The target was a FeoC-type helix-turn-helix domain protein from Clostridium, with this sequence: MLSKLLEGLEKALKNYKIKLTDNQIQSLSEILDFYSGGVIPMRTVRRELNLSMDETEDLMIYLETKGILKSAYKVYCPDKSECIREEIYDDVRDIPKAHCDKCDERCIYLKNIIVVFKVV

The starting binder was a 118-residue nanobody: QVQLQESGGGLVQAGGSLRLSCAGSGRTYHIYIMAWFRQAPGKEREFVSSIILSDGYTVYRDSVKGRFTIARDNAANAVYLQMNSLKPEDTAVYYCAAKRRFSRDFYWGQGTQVTVSS

A model of the two together, with the target as the first chain:
């Protein structure tokens, strides 16, 4: 399982624009294994691979293009006393357009979404 | 970073049409949604329409649905807003906005004035 993940990761990163060290690739494979089936924290990847935020963002998007990660959409509630929606949706289209009757335009789709990544 | 520039605003009579354009430049590959917002004098900025750049999925404010159409041109890093059946209530500065994947913040254009006379 981990060795297959490492091999797949090495293959996917062969032609990536930044040459990661063997230690960085090993660390990435361990992080992916740990968060398998769930949300991988971008901050953990940045810290463990000692990358800049921009490098980390680029790497995560690249791993998505390779099918290793998949985007999901975390919705925040701007007023937790009136609206308690803090859910992760696999498709942006699944985010409810309606919100609680006390959350005017503040719970609208665009203002309260951040992209997160799931390990495939 | 990302720069957004709107164009196409102007003065039009009620019932008329305008087409707004927004061109993006710079590091645009992290942008996944583009949108139009508007702000009338003394009012808060409000959502008008958005489009997901990867698949073209669109969302509209209810009051403009059926009258406004958002479209993308990914090769040109641009989005457009076709505004038909314009009403005086549509008078506002229209802002192009771009949403990064990893932030709740938008990049904003400087805005273009749309004035609909009765």
């Amino acid at each position: 399982m981990l060795s297959k993940l490492l091999e797949g990761l090495e293959k996917a990163l062969k032609n990536y624009k930044i040459k990661l060290t063997d230690n960085q690739i090993q660390s990435l494979s361990e992080i992916l294994d740990f968060y398998s089936g769930g949300v991988i924290p971008m901050r953990t990847v940045r810290r463990e691979l000692n990358l800049s935020m921009d490098e980390t963002e680029d790497l995560m998007i690249y791993l998505e293009t390779k099918g290793i990660l998949k985007s999901a959409y975390k919705v925040y509630c701007p007023d937790k006393s009136e609206c308690i929606r803090e859910e992760i949706y696999d498709d942006v289209r699944d985010i409810p357009k309606a919100h609680c009757d006390k959350c005017d335009e503040r719970c609208i789709y665009l203002k309260n979404i951040i992209v997160v990544f799931k390990v495939v | 970073q990302v720069q957004l520039q709107e164009s196409g605003g102007g003065l039009v009579q009620a019932g008329g049409s305008l087409r707004l354009s927004c061109a993006g430049s710079g590091r645009t590959y992290h942008i996944y949604i583009m949108a139009w917002f508007r702000q009338a004098p003394g009012k808060e900025r409000e959502f008008v329409s958005s489009i997901i750049l990867s698949d073209g999925y669109t969302v509209y404010r209810d009051s403009v649905k059926g009258r406004f159409t958002i479209a993308r041109d990914n090769a040109a890093n641009a989005v457009y807003l076709q505004m038909n059946s314009l009403k005086p209530e549509d008078t506002a500065v229209y802002y192009c906005a771009a949403k990064r994947r990893f932030s709740r913040d938008f990049y904003w254009g400087q805005g273009t004035q749309v004035t609909v006379s009765s």

The site combined an acidic helical face of the target (D54, E57, D58 and E64, around I61), strand residues Y73, Y76 and I113 to V115, and helical patches at V92 and L110. Numbering runs sequentially along each chain, not by an antibody scheme. All structures and outcomes here came from computation, and none was measured at the bench. Each trial altered the best design so far, called the template.

In trial 1, the takeaway for D55N was that predicted binding held steady. Binder D55, in CDR2, had formed a salt bridge with target R93, while the neutral asparagine found no lasting partner. That bridge apparently contributed little, and the template stayed as it was.

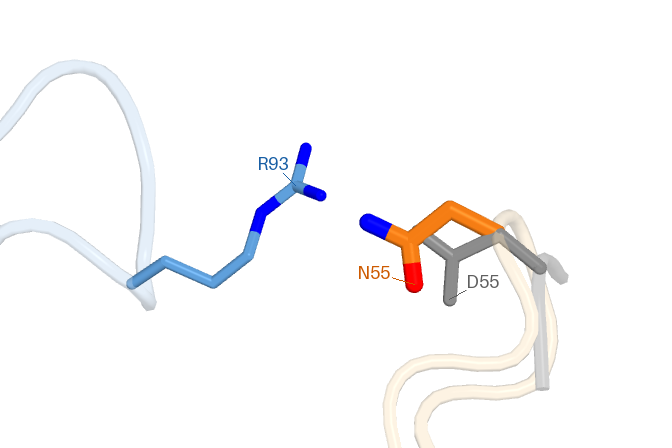
D55N beside target R93, with the old side chain gray, the new one orange and target residues blue. Dashes in these pictures mark polar contacts in a single prediction; the text counts only contacts that most of the models share.

With D55Q+R101K introduced in trial 2, predicted affinity rose. Binder Q55 gave up the salt bridge and only grazed target Y73 and D91 to R93. In CDR3, K101 lost arginine's packing against target I61, but kept the salt bridge to target E64 and both the packing and the backbone hydrogen bond with target V115. These contacts did not explain the gain, and both substitutions entered the template.

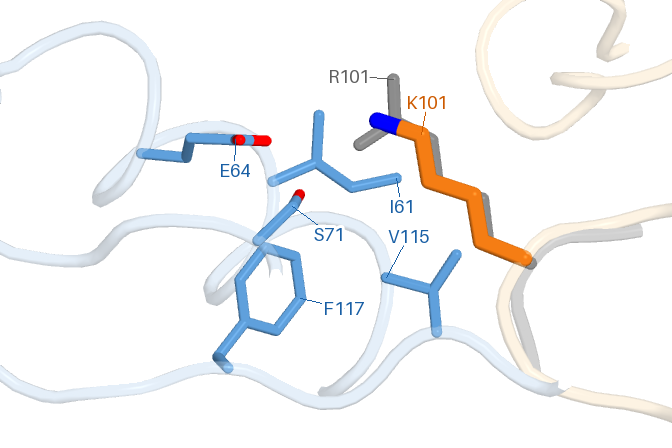
R101K with target I61, E64 and V115.

R104K+F106Q, placed in the template in trial 3, shifted modelled binding unfavorably. In CDR3, R104 had rested against target Y76, while F106 had no consistent contact. The variant could not be placed reliably, so there were no new contacts to interpret, and it was dropped.

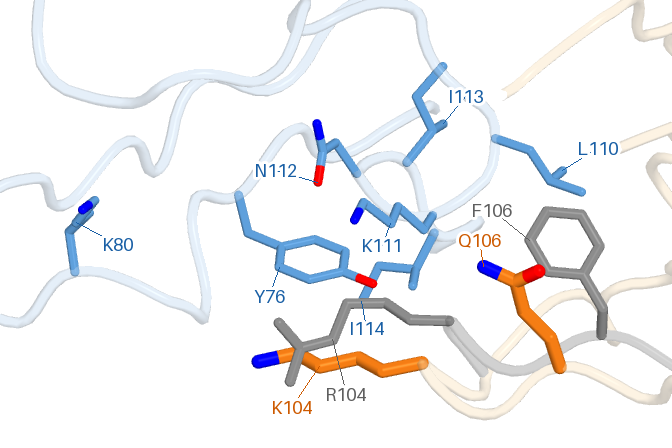
R104K+F106Q with target Y76, L110 and K111.

Trial 4 introduced Y29S, and what came back was an improvement in predicted binding. The CDR1 tyrosine had packed against target D58 and hydrogen-bonded to it, whereas serine merely brushed target I61. Binder K101 also lost its bridge to target E64. The bulky ring may have carried a cost that the contacts did not reveal. S29 was kept.

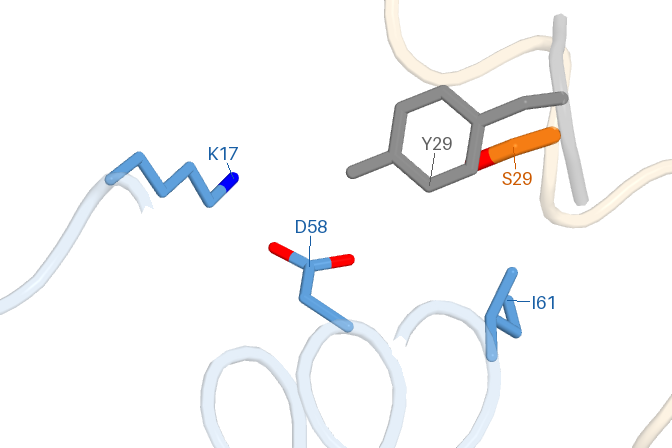
Y29S with target D58 and I61.

When I33W+K99Y was built in for trial 5, the target was predicted to find the binder a far looser partner. I33 in CDR1 had lain against target Y109 and L110. K99 in CDR3 had packed along target L110 and K111 and hydrogen-bonded to the backbone of target I113. No dependable binding arrangement emerged, perhaps because two large rings crowded the space around target L110. Neither was retained.

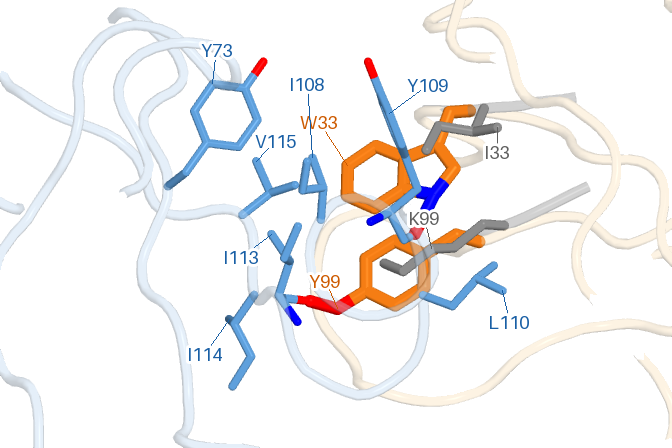
I33W+K99Y with target Y109, L110 and I113.

For Y32W+K99E in trial 6, the upshot was that computed binding deteriorated. In CDR1, tryptophan kept tyrosine's contacts with target Y73 and V115 and exchanged target V92 for I113. Binder E99 scarcely reached target L110 and I113, and the backbone hydrogen bond disappeared. Glutamate cannot donate that bond as lysine does, a plausible cause that this pair did not isolate. Despite a new bridge from binder R100 to target D54, the pair was discarded.

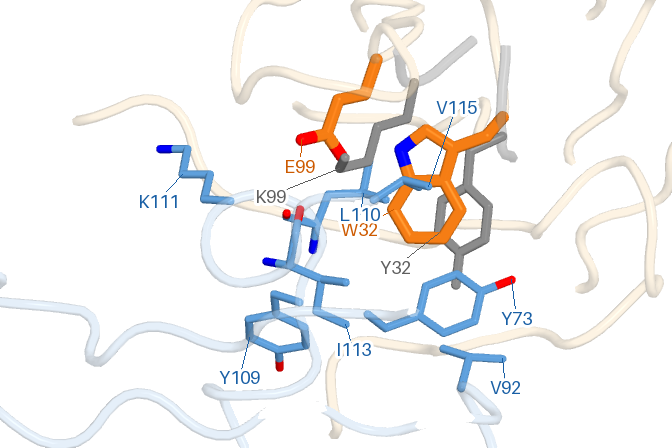
Y32W+K99E with target Y73, L110, I113 and V115.

With S29R+R104H in place for trial 7, expected affinity fell sharply. Binder R29 lost serine's light touch on target I61 and found no stable partner. Binder H104 lay against target Y76 and I114, where arginine had leaned on target K111. Elsewhere, binder R27 lost its bridge to target E57, and binder F47 and K99 came off target L110 as binder V59 moved onto it. This wider rearrangement may have been the cost, and the template was unchanged.

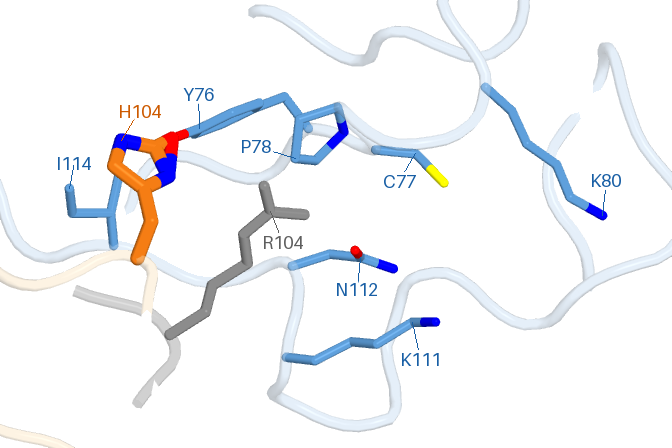
R104H with target Y76, K111 and I114.

Placing Y32L+R104F in the template in trial 8 moved predicted binding in a favorable direction. Binder L32 kept target V115 and traded target Y73 and V92 for I113. Binder R104 had sat against target K111, close to the like charge of target K80, while phenylalanine settled onto target Y76, N112 and I114. Relieving repulsion while covering a largely nonpolar patch could account for the gain, though leucine may have shared in it. Both were carried forward.

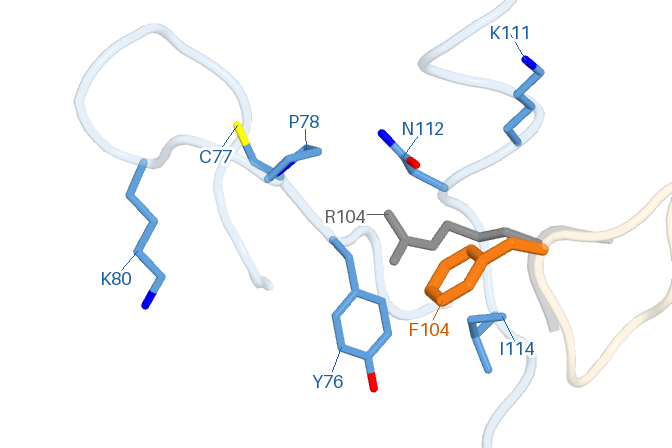
R104F with target Y76, K80, N112 and I114.

Introducing S29Y+F106Y in trial 9 gave a decline in modelled binding. Binder Y29 regained its hydrogen bond to target D58 and packed against target D58 and I61. Binder Y106 kept phenylalanine's contact with target K111, adding target L110 and a hydrogen bond to the backbone of target Y109. The richer contacts did not explain the loss, although it agreed with the earlier preference for serine at 29. The pair was set aside.

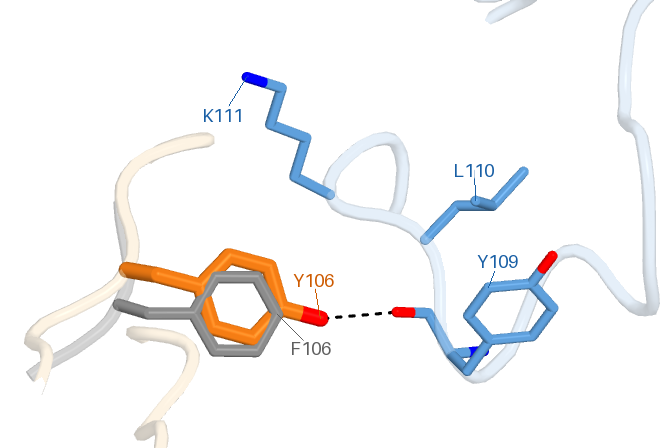
F106Y with target Y109, L110 and K111.

Once S54R+K101R was engineered in for trial 10, the binder was predicted to be a looser partner. In CDR2, position 54 exchanged a hydrogen bond to target Y73 for a salt bridge to target E64. Binder R101 kept its hold on target V115, regained target I61 and also bridged to target E64. Two arginines may have competed for one carboxylate, and binder L32 also slipped off target I113. Neither substitution was kept.

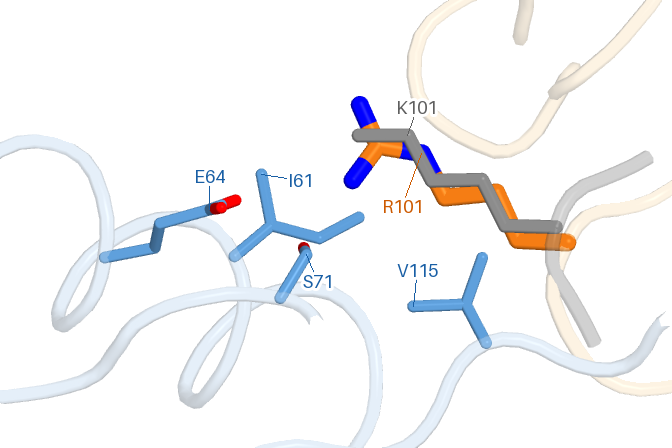
K101R with target I61, E64 and V115.

The verdict on S29Y+H30T in trial 11 was that predicted binding stayed about level. Binder H30, in CDR1, had packed against target E57 and I61 and hydrogen-bonded to target D58, while threonine only skimmed the first two. Binder Y29 now supplied a bond to target D58 and firmer contact with target I61, and binder R27 and R100 gained bridges to target E57. Gains and losses may have cancelled, and the template stood.

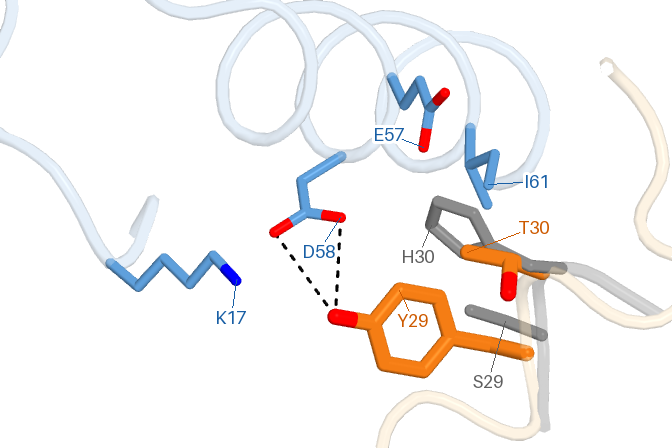
S29Y+H30T with target E57, D58 and I61.

With F102M+F106Q introduced in trial 12, computed affinity dropped. F102 in CDR3 had spanned target M42, E57, I61, V115 and F117, and methionine no longer reached target I61 or V115. Binder position 106 moved from target K111 to L110. A flexible chain probably filled the space between helix and strand less well than a ring, though the glutamine could also have mattered. Both were left out.

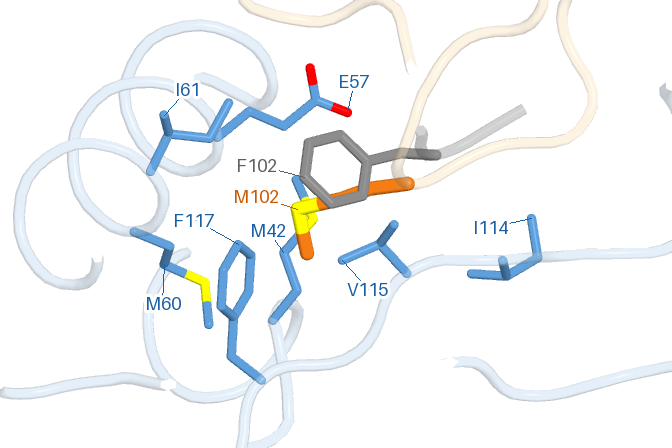
F102M with target M42, I61, V115 and F117.

F102M+F104D, put into the template in trial 13, shifted predicted binding for the worse. Methionine again lost target I61 and V115. Aspartate made only glancing contact with target Y76 and I114, where phenylalanine had packed. New bridges from binder R100 to target D54 and E57, also seen in the previous trial, apparently could not make up for the lost nonpolar contact. The template kept both phenylalanines.

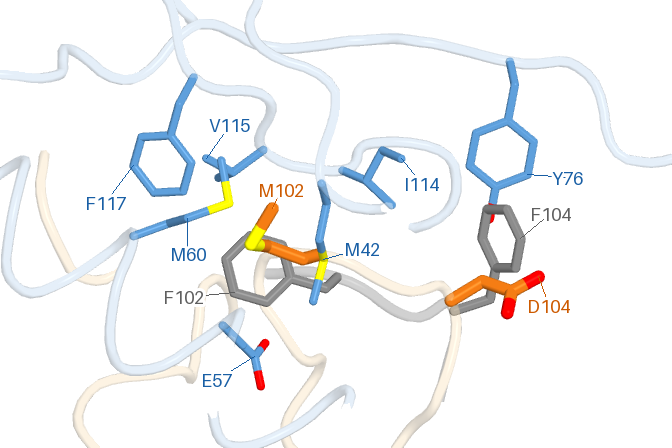
F102M+F104D with target M42, Y76, I114 and F117.

Trial 14 brought in I33A+R100G, and the result was better predicted binding. Binder A33 still packed against target L110, as isoleucine had, and binder position 100 had no persistent contact before or after. Binder L32 lost its packing against target V115, so the contacts offered no clear explanation. Smaller residues may have eased crowding or let CDR3 bend more comfortably. Both joined the template.

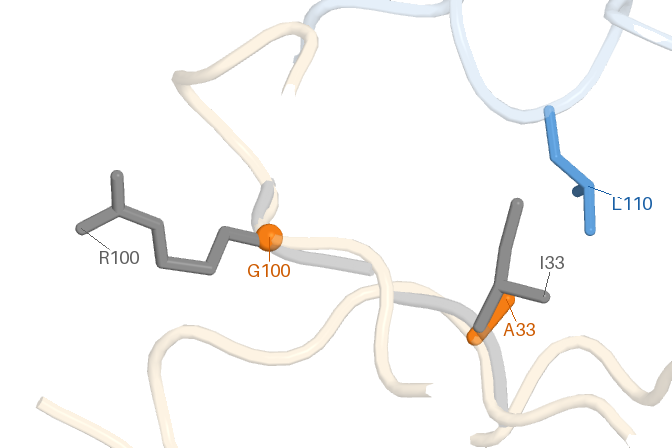
I33A+R100G with target L110.

With K99D+F102V engineered in for trial 15, the target was expected to find the binder a much looser partner. The pair removed the lysine that bonded to the backbone of target I113 and the ring that lay among target M42, I61 and F117. No trustworthy complex was obtained, so it was only an inference that the shorter side chains fell short of those sites. The variant was dropped.

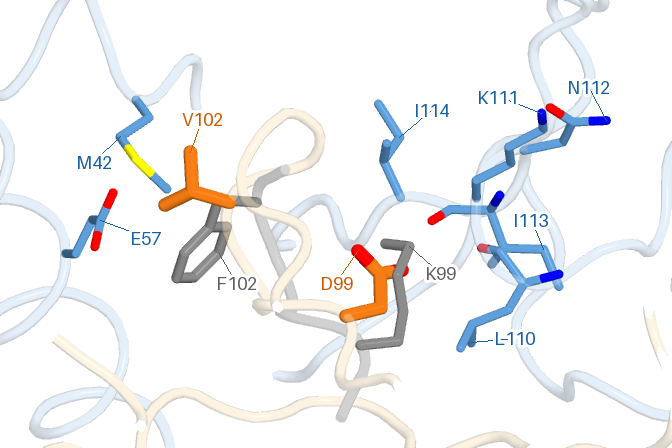
K99D+F102V with target M42, E57, L110 and I113.

The takeaway for L32R+Y57R in trial 16 was that modelled binding deteriorated severely. Binder L32 had packed against target Y73 and I113; arginine kept the latter and hydrogen-bonded to the backbone of target Y109, L110 and I113. Binder K99 lost its own bond there, suggesting displacement. In CDR2, Y57 had covered target V92 and R93 and hydrogen-bonded to target K97. Arginine instead reached target Y109 and bridged to target E105, but sat near the positive charge of target K97. Neither substitution was adopted.

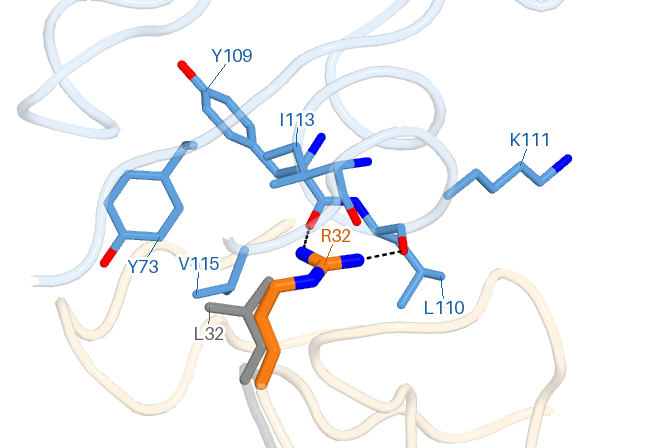
L32R with target Y73, Y109, L110 and I113.

With K99I+F102M introduced in trial 17, predicted affinity fell steeply. Binder I99 still touched target L110, but lost target K111 and had no side-chain donor for the backbone of target I113. Binder M102 kept all the ring's partners except target V115. The fall exceeded those of the other F102M pairs, hinting at the importance of lysine, although the template also differed. The pair was not kept.

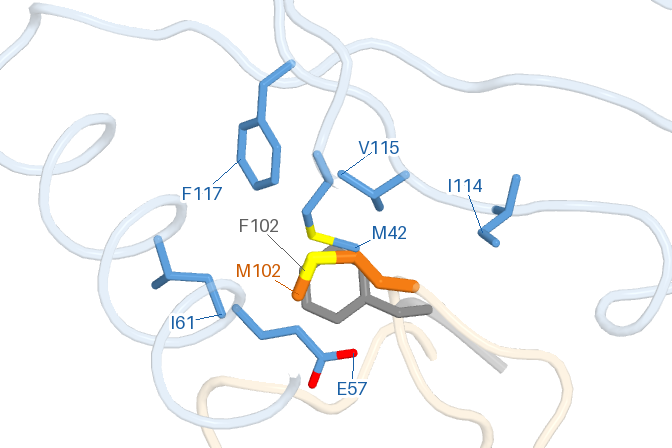
F102M with target M42, E57, I61, V115 and F117.

The best design overall came from trial 14 and carried Y29S+Y32L+I33A+D55Q+R100G+R101K+R104F. It was predicted to bind far better than the start, with a confidently modelled interface, and its sequence was: QVQLQESGGGLVQAGGSLRLSCAGSGRTSHILAMAWFRQAPGKEREFVSSIILSQGYTVYRDSVKGRFTIARDNAANAVYLQMNSLKPEDTAVYYCAAKGKFSFDFYWGQGTQVTVSS

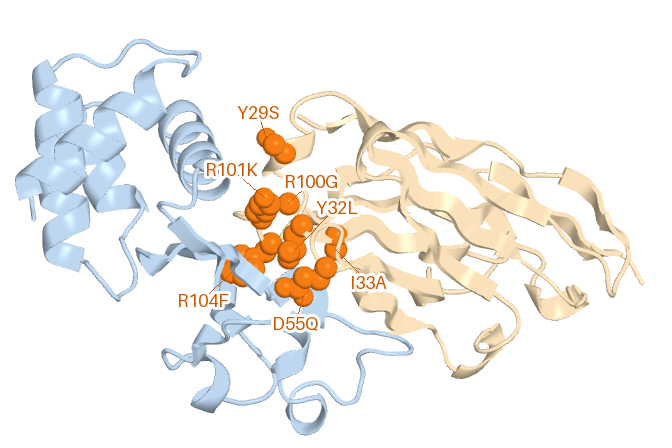
The final complex, with the target pale blue, the binder pale orange and side chains that differ from the start as orange spheres.

The predictions favored a binder anchored by CDR3: lysine at 99 bonding to the backbone of target I113, lysine at 101 pairing backbone to backbone with target V115, phenylalanine at 102 among target M42, I61, V115 and F117, and phenylalanine at 104 on target Y76 and I114. Around that core, they favored small binder residues at 29, 33 and 100 and leucine at 32, though of these only S29 was tested alone. Binder R27 and H30 met the acidic helix, binder Y57 covered target V92 and R93, and binder F106 lay on target L110 and K111.

The predictions argued against replacing binder K99, F102 or F106, since every pair that did so lost ground. Pairs placing arginine at binder positions 29, 32, 54 or 57 also fared poorly. Extra salt bridges and hydrogen bonds were an unreliable guide, and the modelled target seemed to prefer well-fitted nonpolar packing with the bonds to its strand backbone left intact.